# Design review: a nanobody against a Microbacterium N-acetyltransferase domain protein

## The starting complex

The starting design was a 114-residue nanobody (VHH) modelled against an N-acetyltransferase domain-containing protein from Microbacterium.

Target sequence: MPAGSPDCARSPTRVPAAPGAPERTYPVGVTELRFTNEADASRYTLYRGDDLVGVLDYRDDGRTVAMTRAYTVPTFRGHGYAGDLVSRAVGELEQRGDRGVIPVCWYVADWFEANPAHRGLLKRTA

Starting nanobody: QVQLVESGGGLVQVGGSLRLSCVVSGSISSMALMGWYRQAPGKRREMVADIYAFDLPDYAGSVKGRFTISRDNAKKTSYLQMNNVKPEDTGVYYCRLARRGDYWGQGTQVTVSS

A model of the two together, with the target as the first chain:
Amino acid sequence: MPAGSPDCARSPTRVPAAPGAPERTYPVGVTELRFTNEADASRYTLYRGDDLVGVLDYRDDGRTVAMTRAYTVPTFRGHGYAGDLVSRAVGELEQRGDRGVIPVCWYVADWFEANPAHRGLLKRTA
Amino acid sequence: QVQLVESGGGLVQVGGSLRLSCVVSGSISSMALMGWYRQAPGKRREMVADIYAFDLPDYAGSVKGRFTISRDNAKKTSYLQMNNVKPEDTGVYYCRLARRGDYWGQGTQVTVSS
């Protein structure tokens, strides 16, 4: 894919808001989310049990992680999983401290706008 | 509806400078990606420069150090400053805007002559 493609998440990207959000009506049995950096595939993944919930694609040039696409599997949309995935990826990169981030995907850009405490990653550190 | 209108193309001598502008009409987020692509005859359209949210630029290797992308979000305009142009820079330059979809201008011709 060409760099700079804004193929972004299909779920609402805003901070969970408005009354009626389905925060307590998840499927039977609350299953722990499993977050993984699949470096060979250049993506972060989020699983709920054995079910893929979403992916966050990236390009890593050794100094900067360009987050290019956030995708949530349709049956899991509307539950804040895309934001959760971005948050976990940002946290991992903050802990490593060896990468800056470019929010190529509009969803990721909106996430950083809503989460100003994490904007330090938008400056290169490597 | 979103429409992109390029301007500033034309004839320029090798080593010269030219500034392209792209004005976006319609309602558009200031966090959208704006970019410039070009296409020479017989070649694929190629990325020249992108400017992401938070004014983070990215350049094709062939133009880095010579071209500068910028934008003015209040005017919904992106700019491509082309300095020290080379014959290889000849082509049709397209403005790109990307948010939930891709939008393209109709292009402006840049011709570099010696």

Residues are numbered sequentially along each chain, not by an antibody scheme. All structures and outcomes here were computed rather than measured.

All three binding loops reached the target. Met31 in CDR1 rested against the target's Glu113. In CDR2, Tyr52 lay on the target's Ile102 and Val104, while Phe54 sat among Pro103, Phe112, Arg119 and Leu122. In CDR3, Arg99 and Arg100 both leaned on the target's helical Trp106, and Arg99 added a backbone hydrogen bond to it and a salt bridge to Asp110.

Each candidate was compared with its parent sequence, the best design up to that point. All substitutions were in the nanobody.

## Met31, Leu56 and the base of CDR3

The first candidate combined Met31Lys with Ala98Leu. Met31 had touched the target's Glu113, while Ala98 had no steady partner. As long as both were included, the binder was predicted to fall far short of the parent sequence. No reliable pose emerged, so any pairing of lysine with the nearby acids went unconfirmed, and neither substitution could be singled out.

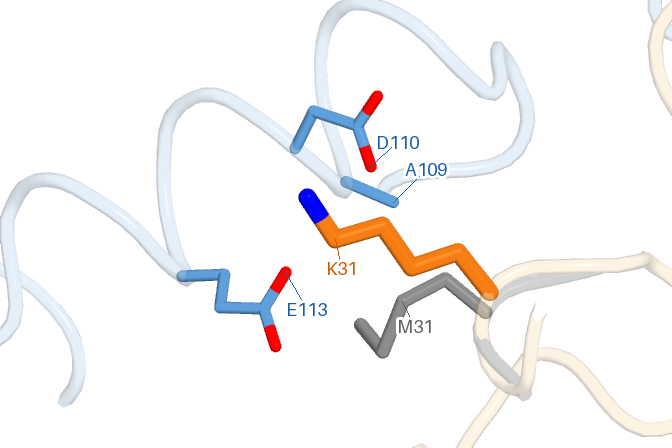
Met31Lys overlaid on the parent's pose near Ala109, Asp110 and Glu113, with the old side chain gray, the new one orange and target residues blue. These views use one predicted model apiece and draw its polar contacts as dashes; the text follows the consensus of the predictions, so the two can differ.

Leu56Ile came with Ala98Gly. Leu56, in CDR2, had only grazed the target's Val101 and Pro103, and Ala98 had no lasting contact. After these substitutions, the binder was expected to bind far more loosely, and its placement was uncertain. Isoleucine branches closer to the backbone and glycine adds flexibility, so either might have disturbed a loop.

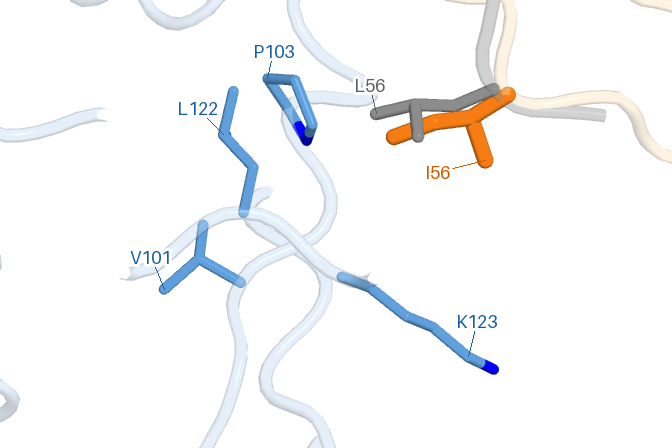
Leu56Ile beside the target's Val101, Pro103, Leu122 and Lys123.

Met31Ala, on its own, shortened the side chain that lay against the target's Glu113. Under this substitution, the predicted interface became much weaker, with no dependable pose. Methionine's long, nonpolar chain probably covered a part of the helix that a methyl group could not reach.

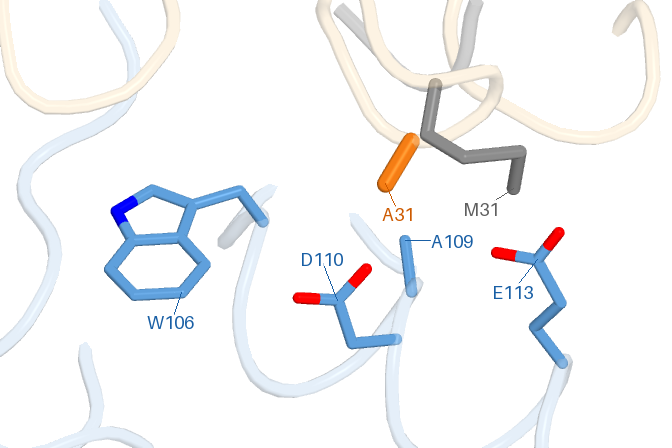
Met31Ala near the target's Trp106, Ala109, Asp110 and Glu113.

Arg96Phe replaced a residue at the base of CDR3 that had no steady target contact. Following it, the target was expected to be bound far worse than by the parent sequence. The complex was poorly defined, and the contacts offered no explanation. The arginine may have supported the nanobody's own loop.

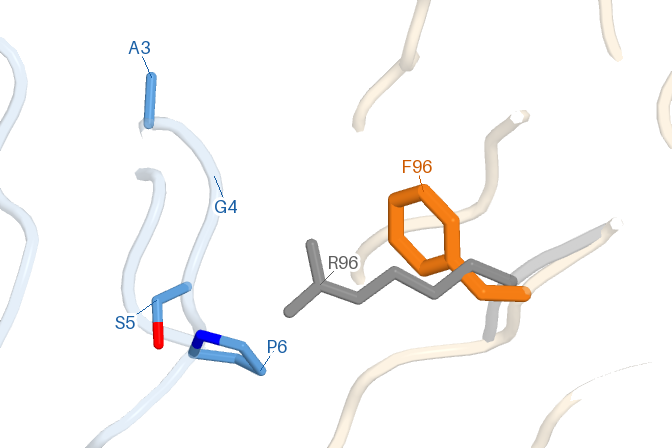
Arg96Phe overlaid on the parent's pose, with the target's Ala3, Gly4, Ser5 and Pro6.

## CDR2 and the surface around Ile102 and Pro103

Phe54Val altered the residue nestled among the target's Pro103, Phe112, Arg119 and Leu122. As long as it was included, the binder was predicted to underperform the parent sequence by a wide margin. No convincing pose remained. Valine is also hydrophobic, but it probably lacked the reach and flat face to span this patch.

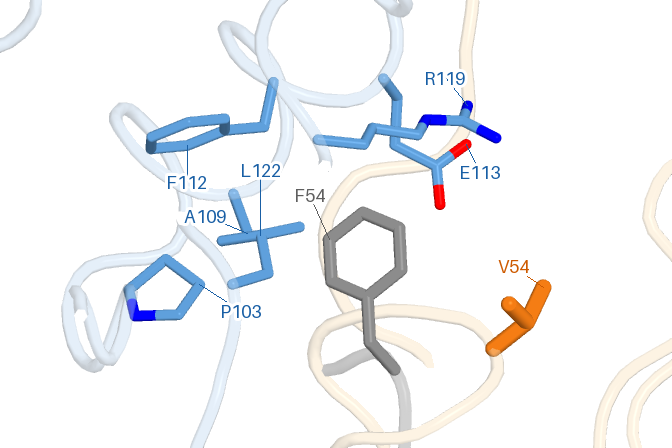
Phe54Val among the target's Pro103, Ala109, Phe112, Glu113, Arg119 and Leu122.

Tyr52Phe removed only the hydroxyl from the ring lying on the target's Ile102 and Val104. After this substitution, the binder was predicted to bind much more loosely and could not be placed with confidence. Packing alone did not explain this, since the ring was retained. The hydroxyl may have served a polar role not evident in the contacts.

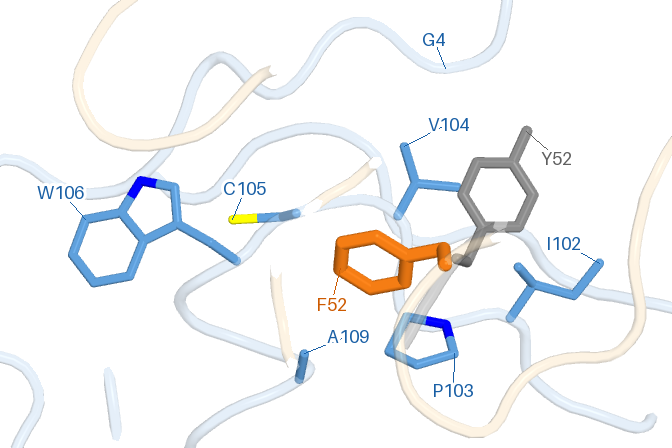
Tyr52Phe overlaid on the parent's pose beside the target's Ile102 to Trp106.

Phe54Leu and Arg96Pro changed, respectively, the ring set against the target's Phe112 and its neighbours, and an arginine with no steady target partner. Under the pair, the modelled interface became far weaker and the pose unreliable. Both positions had already proved sensitive alone, so the missing ring, the missing arginine or proline's backbone constraint could have contributed.

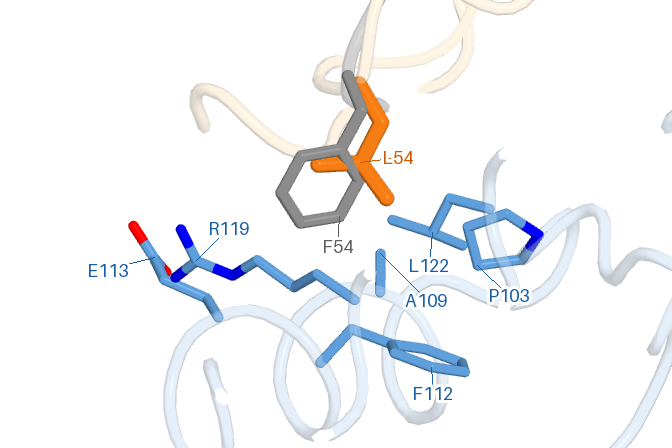
Phe54Leu overlaid on the parent's pose near the target's Pro103, Phe112, Arg119 and Leu122.

Asp50Pro was paired with Ala53Gly. Asp50 had made no consistent contact, and Ala53 had brushed the target's Pro103 and Ala109. Following these substitutions, the target was predicted to be bound worse than by the parent sequence, without a well-defined pose. Proline restricts the backbone and glycine frees it, so either could have reshaped CDR2.

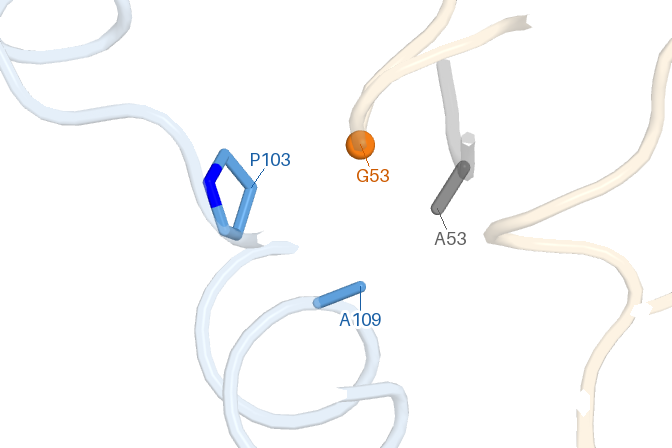
Ala53Gly next to the target's Pro103 and Ala109.

Pro57Thr and Asp58Glu changed adjacent CDR2 residues, neither in steady contact with the target. As long as both were included, the binder was predicted to outbind the parent sequence by a large margin, and both were carried forward. The pose shifted, and Glu58 formed a salt bridge with the target's Arg59 and lay against Ile102, while Phe54 lost touch with Pro103. Glutamate's extra methylene plausibly brought the charge within reach. Thr57 had no steady partner, but removing proline may have relaxed the backbone, so the credit could not be divided.

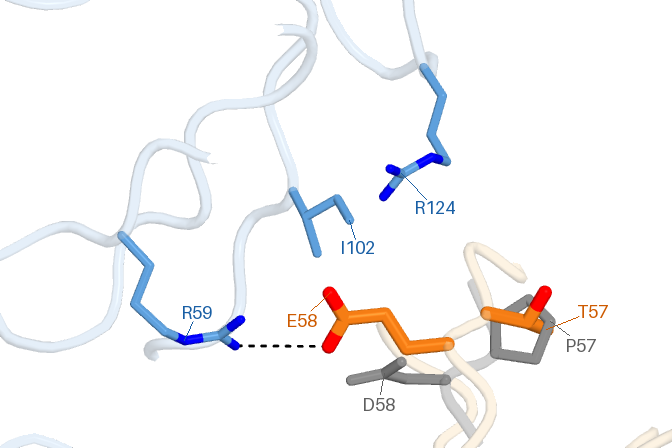
Asp58Glu and Pro57Thr with the target's Arg59, Ile102 and Arg124.

Glu58Trp with Arg100Tyr put aromatic rings in place of the new partner of the target's Arg59 and an arginine resting on Trp106. After these substitutions, the binder was expected to bind far more loosely, with no trustworthy pose. Tryptophan could not keep the salt bridge, a plausible cost, although the tyrosine's share was unknown.

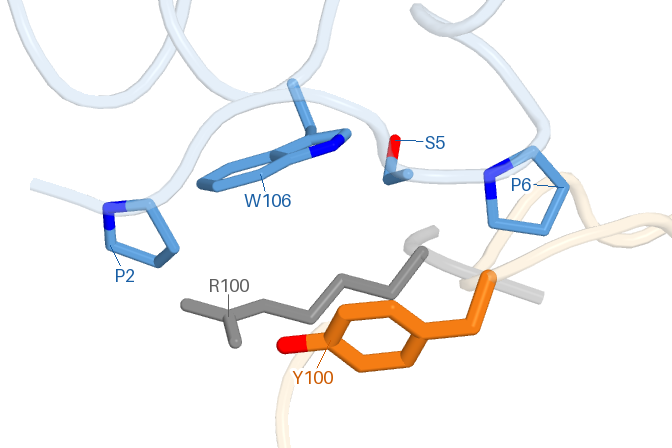
Arg100Tyr overlaid on the parent's pose near the target's Pro2, Ser5, Pro6 and Trp106.

## The Val104 loop and its flanks

Leu33Asn changed a CDR1 residue that had only skimmed the target's Val104. Under this substitution, the predicted interface became stronger, and Asn33 joined the parent sequence. The pose shifted, and Asn33 hydrogen-bonded to the backbone of Val104. The amide apparently satisfied a polar group on this target loop, which leucine could not do.

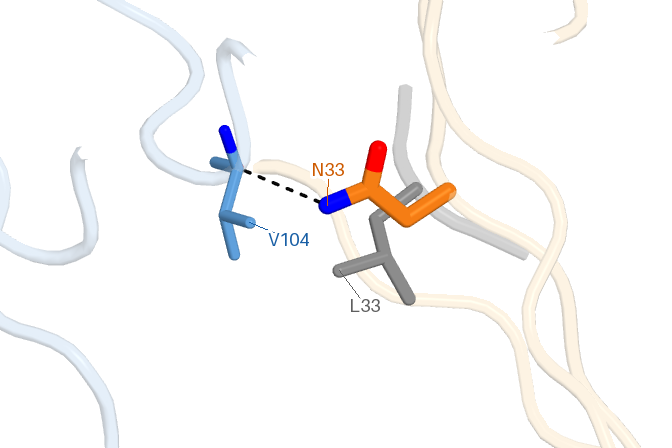
Leu33Asn beside the target's Val104.

Ala98Glu added an acid at a CDR3 position with no steady target contact. Following it, the target was expected to be bound better than by the parent sequence, and the substitution was kept. Glu98 found no steady partner either, so contacts did not account for the gain. An effect on the shape or charge of this arginine-rich loop was possible.

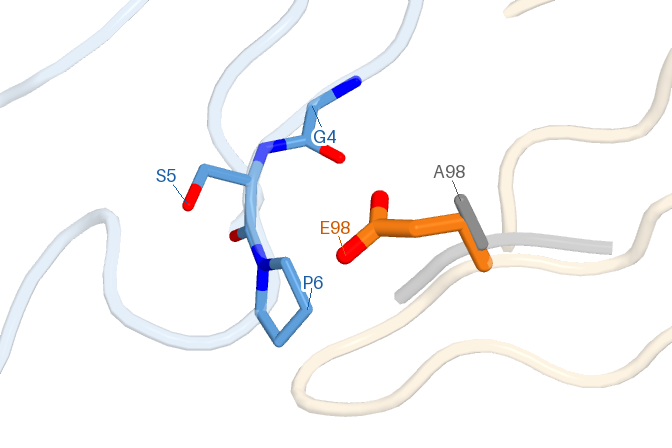
Ala98Glu with the target's Gly4, Ser5 and Pro6.

Leu56Asn replaced a leucine that by now was settled against the target's Ile102, Pro103 and Leu122. As long as it was included, the binder was predicted to trail the parent sequence badly. Asn56 still touched Ile102 and hydrogen-bonded to the backbone of Leu122. The pose moved, however: Phe54 picked up the target's Ala109, but Glu58 no longer packed against Ile102, nor Arg99 against Trp106. The new hydrogen bond seemed poor compensation for the lost nonpolar packing.

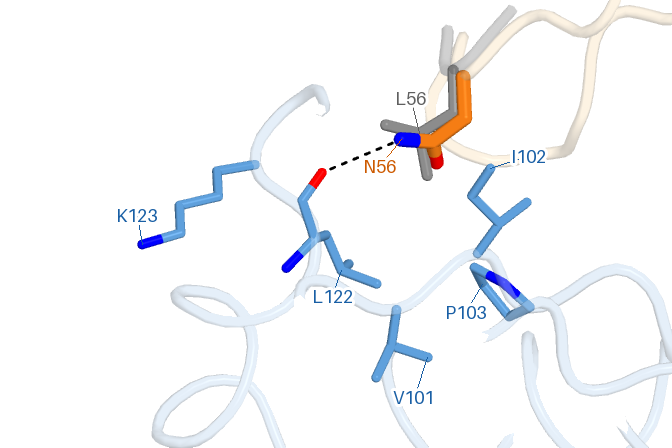
Leu56Asn among the target's Val101, Ile102, Pro103, Leu122 and Lys123.

Asn33Ser shortened the side chain bonded to the backbone of the target's Val104. After this substitution, the binder was predicted to bind more loosely. Ser33 made only glancing contact with Val104, and Phe54 lost the contact it had regained with Pro103. Serine was probably too short to hold the hydrogen bond, suggesting that reach mattered as well as polarity.

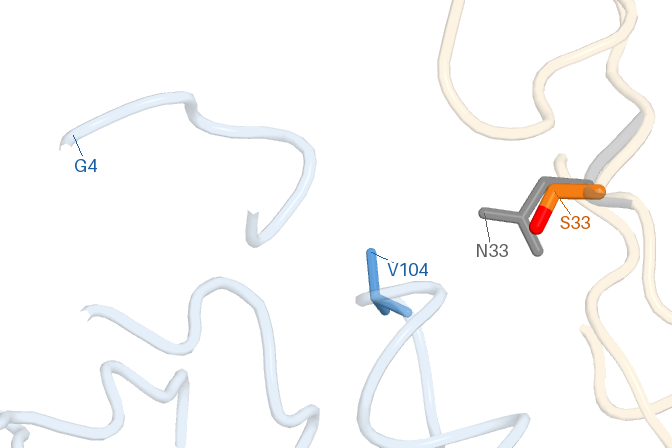
Asn33Ser near the target's Gly4 and Val104.

Phe54Ile and Leu56Gln changed two residues that shared the target's Pro103 and Leu122. Phe54 had also met Phe112, Glu113 and Arg119, and Leu56 had met Ile102. Under the pair, the modelled interface became much weaker, and no clear pose was found. Losing the ring and making position 56 polar each echoed an earlier setback, though their effects were not separated here.

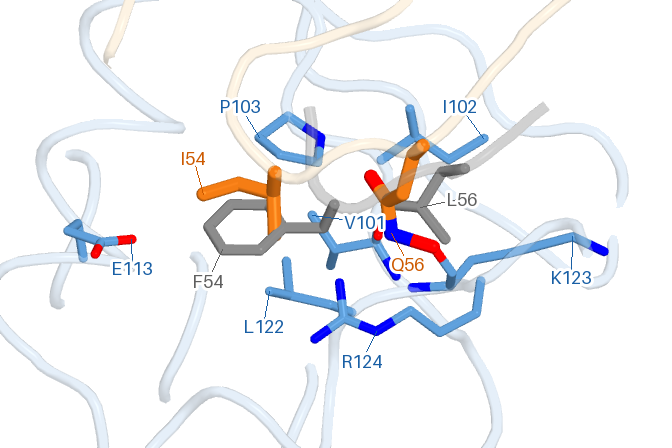
Phe54Ile and Leu56Gln with the target's Ile102, Pro103, Glu113 and Leu122.

Asn33Phe with Arg99Val replaced the hydrogen-bond partner of the target's Val104 and the arginine that lay on Trp106 and paired with Asp110. Following these substitutions, the target was predicted to be bound far worse than by the parent sequence. The pose was unresolved. Neither nonpolar side chain could make its predecessor's polar interaction, and either loss might have been enough.

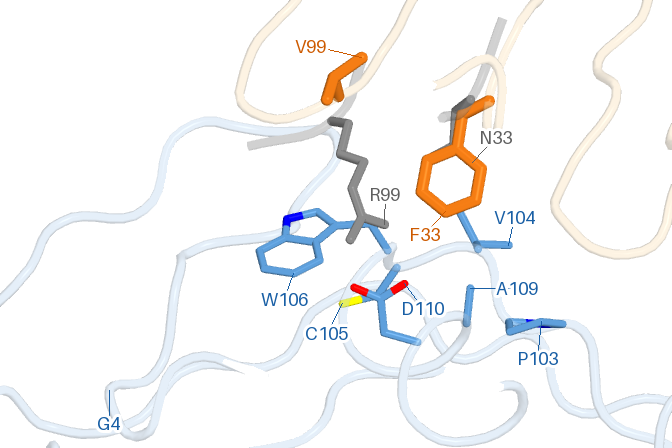
Asn33Phe and Arg99Val with the target's Val104, Trp106, Ala109 and Asp110.

## What this target wants from a binder

The best design overall carried Leu33Asn, Pro57Thr, Asp58Glu and Ala98Glu. It was predicted to bind far better than the starting nanobody, with a confidently modelled interface.

Final nanobody: QVQLVESGGGLVQVGGSLRLSCVVSGSISSMANMGWYRQAPGKRREMVADIYAFDLTEYAGSVKGRFTISRDNAKKTSYLQMNNVKPEDTGVYYCRLERRGDYWGQGTQVTVSS

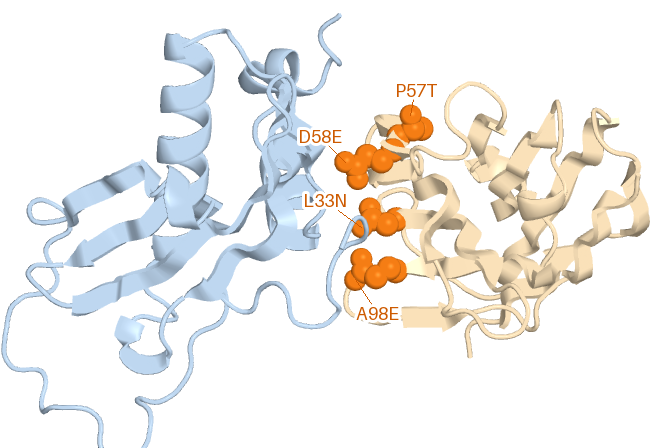
The final complex, with the target pale blue, the binder pale orange and the side chains that differ from the start as orange spheres.

The predictions favored a largely nonpolar center: binder Phe54 against the target's Pro103, Phe112, Glu113, Arg119 and Leu122, Leu56 against Ile102, Pro103 and Leu122, and Tyr52, with its hydroxyl, over Ile102 and Val104. Binder Met31 extended the packing to Ala109 and Glu113.

Around that center, they favored polar side chains long enough to meet a partner: binder Asn33 for the backbone of Val104, Glu58 for Arg59, and Arg99 for Asp110, with Arg99 and Arg100 covering Trp106. The evidence was firmest for Asn33, since positions 58, 99 and 100 changed only in pairs. Binder Arg96 and Glu98 were also preferred despite lacking steady target contacts, and Thr57 accompanied Glu58 without being tested alone.

The predictions argued against shortening binder residues 31 or 33, trading Phe54 for an aliphatic side chain, making position 56 polar, or removing the charged partners of the target's Arg59 and Asp110.